A binder for this site on the HicB family antitoxin of Enterobacterales, part of a type II toxin-antitoxin system, had to meet an acidic helix, an exposed strand edge and nonpolar side chains interspersed with charges, all in one pose. The binder was a nanobody, numbered here sequentially rather than by an antibody scheme. All structures and effects on binding were model predictions, presumably reasonable guesses, and none was measured.

Target sequence: MRIKMKVQNIMVVAGLPAVISYEPEIGMFRGKFLGLSGYCDFISDSIQGLQDEGEISLHEYLEDCSASGIEPYAGQEKLLQIT

Starting nanobody: EVQLVESGGGLVQAGDSLRLSCTASGRTFGIRNMAWFRQAPGKEREFVSVIYIRVGLTDYADSVRGRFSISADSAKNTVYLQMNSLKPEDTAVYYCAVANSYRVVTTYEESEFAHWGQGTQVTVSS

A model of the two together, with the target as the first chain:
Amino acid sequence: MRIKMKVQNIMVVAGLPAVISYEPEIGMFRGKFLGLSGYCDFISDSIQGLQDEGEISLHEYLEDCSASGIEPYAGQEKLLQIT
Amino acid sequence: EVQLVESGGGLVQAGDSLRLSCTASGRTFGIRNMAWFRQAPGKEREFVSVIYIRVGLTDYADSVRGRFSISADSAKNTVYLQMNSLKPEDTAVYYCAVANSYRVVTTYEESEFAHWGQGTQVTVSS
């Protein structure tokens, strides 16, 4: 039996893993955070720019989750009791 | 809260130019994308242009590409729309909008934009 493994371009941004892809139509790199309960991504033309943009994007995501009462991380999900 | 104020609209003749401004104030931390939309009488609001302020990436609707130019002054939280070679079909209320600050704008649909200005009227006569 042969096991096929897919390798992704992972970068650590603001202490969290993000998948990095190149968007050729616009000539930019896109990062998307992994392990979040929601969708949080960022864009830049450089690796250092991805670090900076990702930090800002994550901060804003966490602020919004806090204001909305939403758990920001998928790995910390619990059964919700609706009372 | 973010507040957006557009200015620079008016009445002009076909072939003329106008420059619109939009200034963001209030909670402007994390603003990444500012865009222009427009709504002609009896039509749905449509995308015109967007700028990614810090990286300088710009994009335009096909109907305005080559005639309109978007730029930003990030120190003032202000974006501009330079509108050249105006046509009567450019007549609309022009709205400034700010995208969600943690998601890359991909479709330019209204739902990707969280805060909107009041609009400024642009009228282009024949």

Each design mutated the reference, meaning the best nanobody so far, and was compared with it. The starting nanobody was the initial reference.

The first design combined Phe29Ile in CDR1 with Tyr52Phe in CDR2. Phe29 had rested on target His59 and Glu60, and Tyr52 on target Ile43. The pair was predicted to be deleterious. Phe52 still met Ile43, but Ile29 only grazed Glu60, and hydrogen bonds from binder Arg32 and Ser101 disappeared. Shorter reach at position 29 may have contributed, although the mutations were not separated.

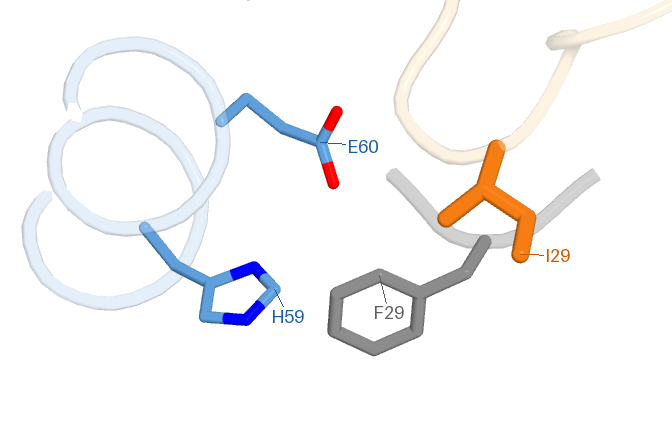
Phe29Ile beside target His59 and Glu60, with the old side chain gray, the new one orange and target residues blue. Each close-up shows one of several predicted models, with close polar atoms joined by dashes; some don't hold up in repeat predictions, and the text doesn't count them.

Thr106Ile replaced a CDR3 residue that had no persistent target contact. It was predicted to be beneficial and became the reference. Ile106 lay against target Glu23, Ile26 and Arg30, where a larger nonpolar group could plausibly cover Ile26 and the aliphatic parts of its charged neighbors. The pose also shifted, giving salt bridges from binder Arg27 to target Asp64 and from binder Arg32 to target Glu60, so the gain need not have been purely local.

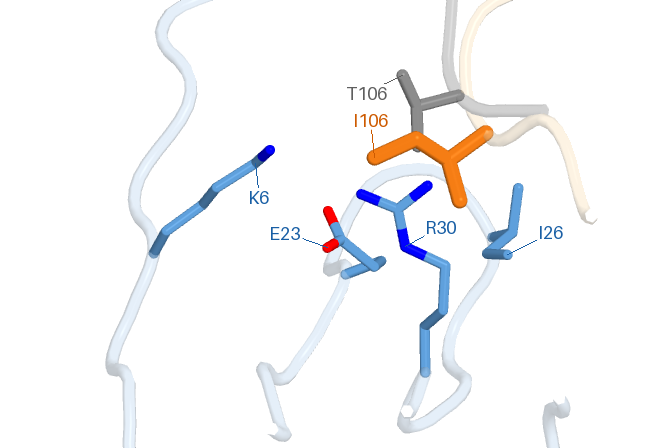
Thr106Ile near target Glu23, Ile26 and Arg30, with the old binder overlaid on the new pose.

Arg32His in CDR1 was then paired with Ile106Tyr. Arg32 had supplied the salt bridge to target Glu60, and Ile106 had covered target Glu23, Ile26 and Arg30. The prediction was strongly deleterious. His32, shorter and mostly uncharged, merely brushed target Asp41 and Ser57, while Tyr106 lost Ile26. Either the missing charge or the bulky ring could have been responsible.

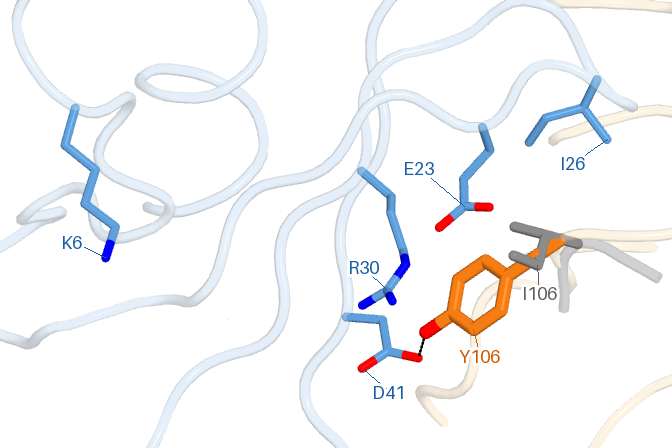
Ile106Tyr among target Glu23, Ile26, Arg30 and Asp41.

Tyr102Asn altered a CDR3 residue that had packed against target Tyr39, Glu60, Tyr61 and Asp64. It had also paired its backbone with that of Asp41 and hydrogen-bonded to Asp64 and the Glu60 backbone. This mutation alone was predicted to be severely deleterious. The nanobody could no longer be placed with confidence, suggesting that a small amide could not replace a ring wedged between the target's loop and helix.

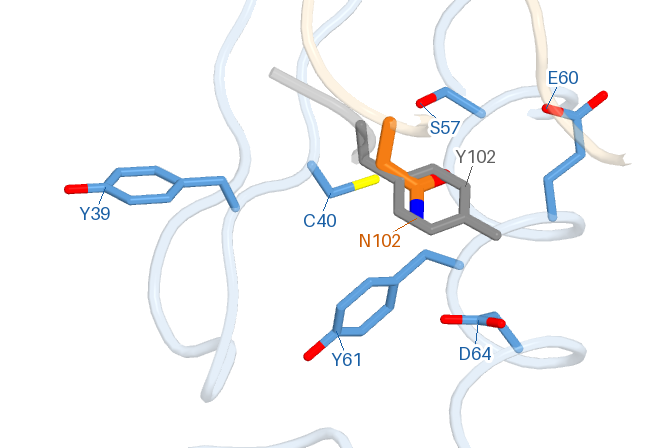
Tyr102Asn with target Tyr39, Glu60, Tyr61 and Asp64.

Another design carried Phe29Leu and Arg103Tyr. Phe29 had by then settled on target Asp64, and Arg103 of CDR3 lay along target Tyr39. Together they were predicted to be highly deleterious. Tyr103 kept Tyr39, but Leu29 found no stable partner, and binder Arg32 switched from target Glu60 to Glu53. Reduced packing at 29 and the loss of positive charge near an acidic surface were both possible causes.

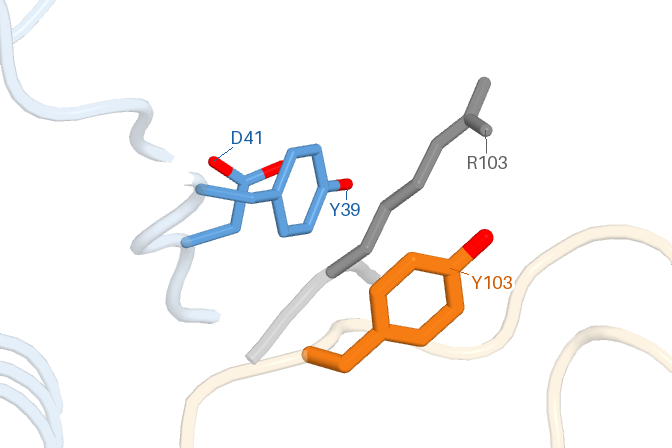
Arg103Tyr next to target Tyr39 and Asp41.

Tyr102Phe and Arg103Lys were introduced together, at the ring lying among target Tyr39, Glu60, Tyr61 and Asp64 and at its neighbor on Tyr39. This design, predicted to be beneficial, became the reference. Phe102 retained the packing and the backbone pairing with target Asp41 while giving up the hydrogen bonds to the helix, and Lys103 stayed on Tyr39. The hydroxyl therefore seemed dispensable, though neither mutation could be credited individually.

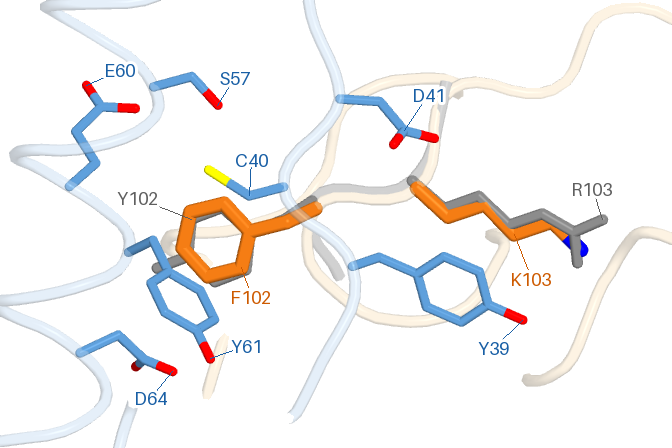
Tyr102Phe and Arg103Lys with target Tyr39, Asp41, Glu60, Tyr61 and Asp64.

Tyr52Asn was combined with Tyr108Gln in CDR3. Tyr52 had covered target Ile26 and Ile43, whereas Tyr108 had only skimmed Ile26. A strongly deleterious effect was predicted. No reliable pose emerged, perhaps because polar amides were poor partners for these isoleucines.

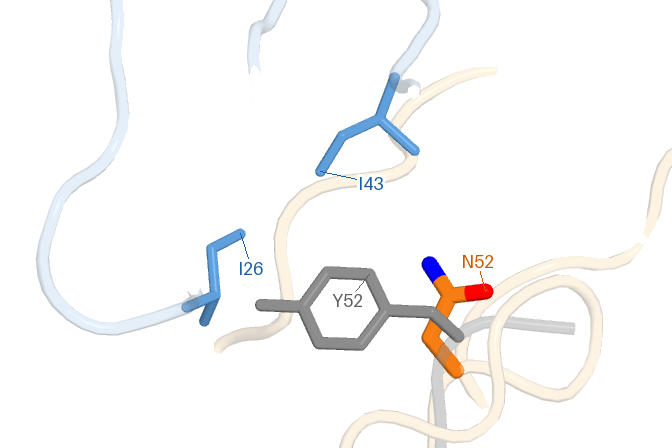
Tyr52Asn beside target Ile26 and Ile43.

Val104Lys and Thr107Tyr both fell in CDR3. Val104 had packed on target Asp41 and Ile43 and hydrogen-bonded to Asp41 through its backbone, while Thr107 had scarcely reached target Glu25. The combination was predicted to be severely deleterious. Neither new residue held a contact, and binder Asn100 and Phe102 lost target Tyr39. A long, charged side chain probably fitted badly on the strand despite the nearby aspartate, although Tyr107 may have shared the blame.

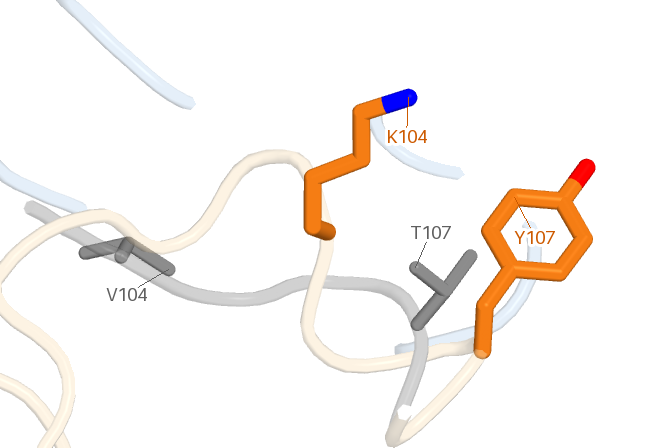
Val104Lys and Thr107Tyr, with the old binder overlaid on the new pose and no target residue near enough to draw.

Arg54Asn in CDR2 accompanied the reversion Ile106Thr. Arg54 had formed a salt bridge with target Glu53 and leaned on Ile56, and Ile106 had contacted target Glu23, Ile26 and Arg30. The net effect was predicted to be neutral, and the reference was kept. Asn54 lost contact and Thr106 gave up Ile26, but binder Tyr108 packed on Ile26 and binder Val104 reached Arg30. These contacts may have compensated, making the earlier advantage of Ile106 dependent on context.

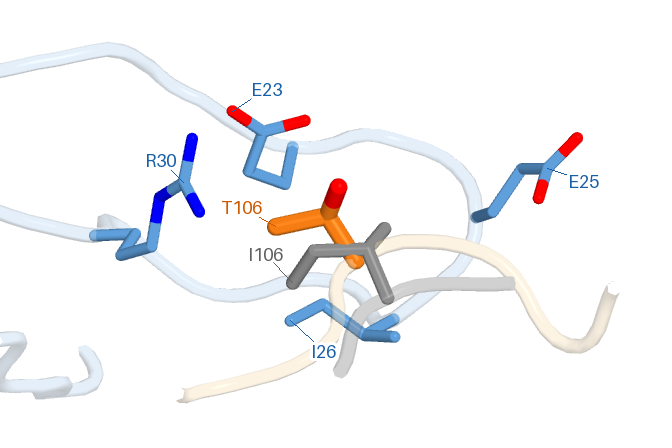
Ile106Thr near target Glu23, Glu25, Ile26 and Arg30.

Arg27His changed the CDR1 residue that had made a salt bridge to target Asp64. It was predicted to be neutral and was not retained. His27 hydrogen-bonded to the same aspartate, so a polar contact apparently sufficed there.

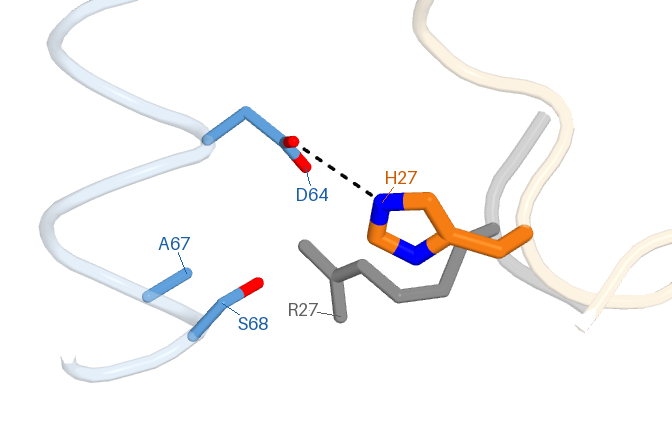
Arg27His with target Asp64, Ala67 and Ser68.

Tyr52Met and Thr107Asn replaced the ring on target Ile26 and Ile43 and the residue just touching target Glu25. The prediction was again neutral, leaving the reference unchanged. Met52 kept Ile43, and Asn107 made no lasting contact. Position 52 thus seemed able to do without a ring when its side chain remained large and nonpolar.

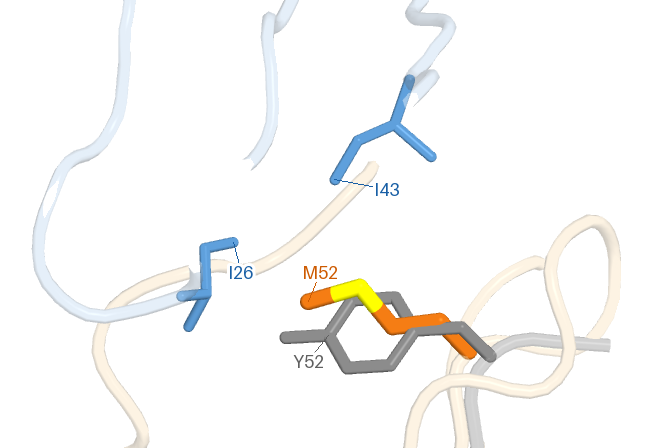
Tyr52Met beside target Ile26 and Ile43.

Phe102Asn removed the ring that packed against target Tyr39, Glu60, Tyr61 and Asp64. It was predicted to be strongly deleterious. Asn102 preserved the backbone pairing with target Asp41 but packed only on Tyr61. As the outgoing phenylalanine had no hydroxyl, the result pointed to lost ring packing, for which backbone pairing could not make up.

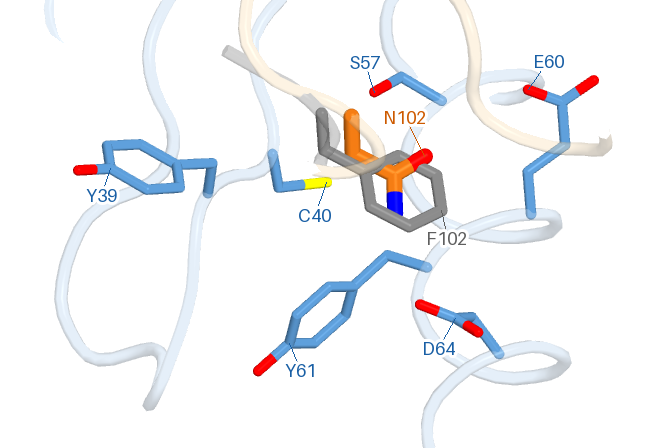
Phe102Asn with target Tyr39, Glu60, Tyr61 and Asp64.

Ala99Pro and Val104Ile were made together in CDR3. Ala99 had no regular target contact, and Val104 sat on target Asp41 and Ile43. The pair was predicted to be beneficial and was adopted as the reference. Ile104 kept the backbone hydrogen bond to Asp41 and extended its packing to target Phe42, while Pro99 made no steady contact. The added methyl group may have filled space over the strand, and proline may have stiffened the loop, but their shares were unresolved.

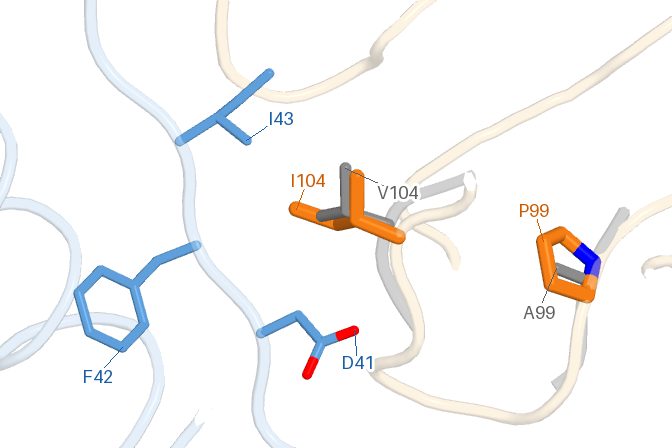
Val104Ile and Ala99Pro, shown with target Asp41, Phe42 and Ile43.

Lys103Tyr was next combined with Ile104Leu. Lys103 had rested on target Tyr39, and Ile104 on target Asp41, Phe42 and Ile43. The outcome was predicted to be highly deleterious. All of these contacts survived, and Leu104 added a backbone hydrogen bond to target Arg30, so the contacts did not explain the result. Loss of charge at 103, or of the strand-favoring β-branch at 104, remained possible.

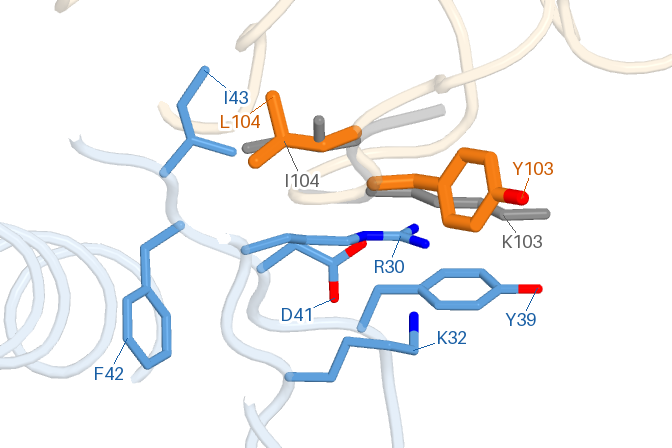
Ile104Leu and Lys103Tyr with target Arg30, Tyr39, Asp41, Phe42 and Ile43.

Ile106Gln put an amide where isoleucine had covered target Glu23, Ile26 and Arg30. A deleterious effect was predicted. Gln106 retained only Arg30, consistent with this patch suiting a compact, branched side chain better than a flexible polar one.

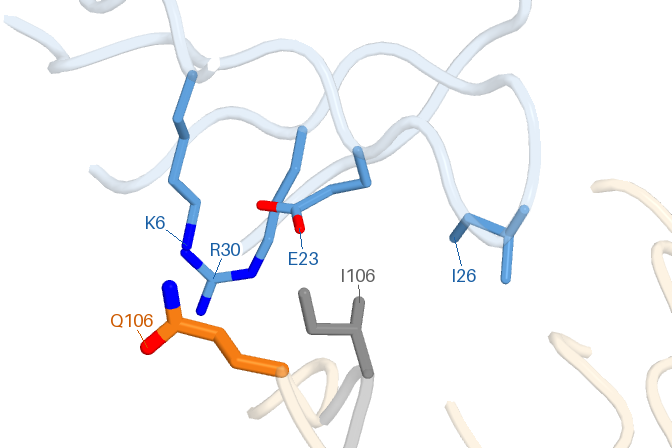
Ile106Gln near target Glu23, Ile26 and Arg30.

Arg27Tyr and Lys103Phe exchanged positive charges for aromatic rings. Arg27 had made a salt bridge to target Asp64 and a hydrogen bond to Ser68, and Lys103 had lain on target Tyr39. The design was predicted to be severely deleterious. Tyr27 held no contact, Phe103 stayed on Tyr39, and binder Ile104 lost target Phe42. Weaker attraction to the acidic surface was a plausible cause, but it could not be assigned to either position.

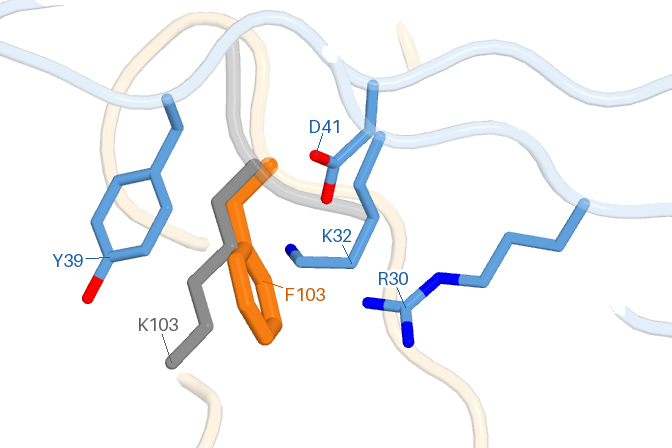
Lys103Phe with target Arg30, Lys32, Tyr39 and Asp41.

The best design overall carried Ala99Pro, Tyr102Phe, Arg103Lys, Val104Ile and Thr106Ile, all in CDR3. It was predicted to be a large improvement on the starting nanobody, with a confidently modelled interface.

Final nanobody: EVQLVESGGGLVQAGDSLRLSCTASGRTFGIRNMAWFRQAPGKEREFVSVIYIRVGLTDYADSVRGRFSISADSAKNTVYLQMNSLKPEDTAVYYCAVPNSFKIVITYEESEFAHWGQGTQVTVSS

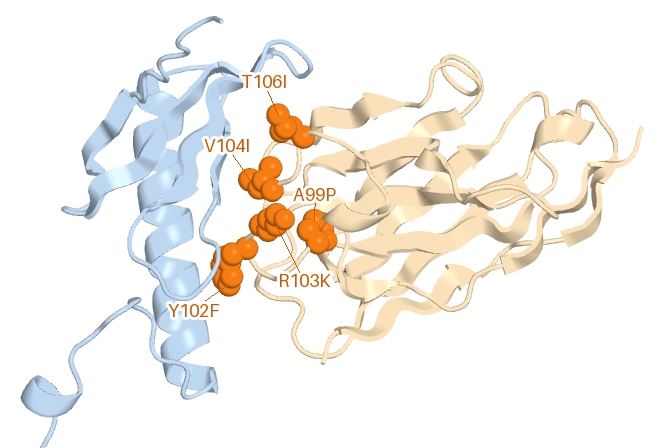
The final complex, with the target pale blue, the binder pale orange and side chains differing from the start as orange spheres.

The predictions favored an interface carried by CDR3, with the backbones of binder positions 102 and 104 bonded to target Asp41. The clearest preference was for an aromatic ring at 102, against target Tyr39, Glu60, Tyr61 and Asp64. The best design also had β-branched, nonpolar residues at 104, over target Phe42 and Ile43, and at 106, beside target Ile26, although threonine at 106 was tolerated in one context. Position 52 appeared to suit a large hydrophobic side chain on target Ile43.

Around this core, the predictions favored keeping Phe29 and Arg32 facing target Glu60, a polar partner for target Asp64 at 27, and a basic residue at 103. The salt bridge from binder Arg54 to target Glu53 appeared expendable. The mutations most clearly disfavored were asparagine at 102 and glutamine at 106. Aromatic residues at 103, lysine or leucine at 104, asparagine at 52 and aliphatic replacements at 29 also warranted caution, although each was tested only alongside another mutation.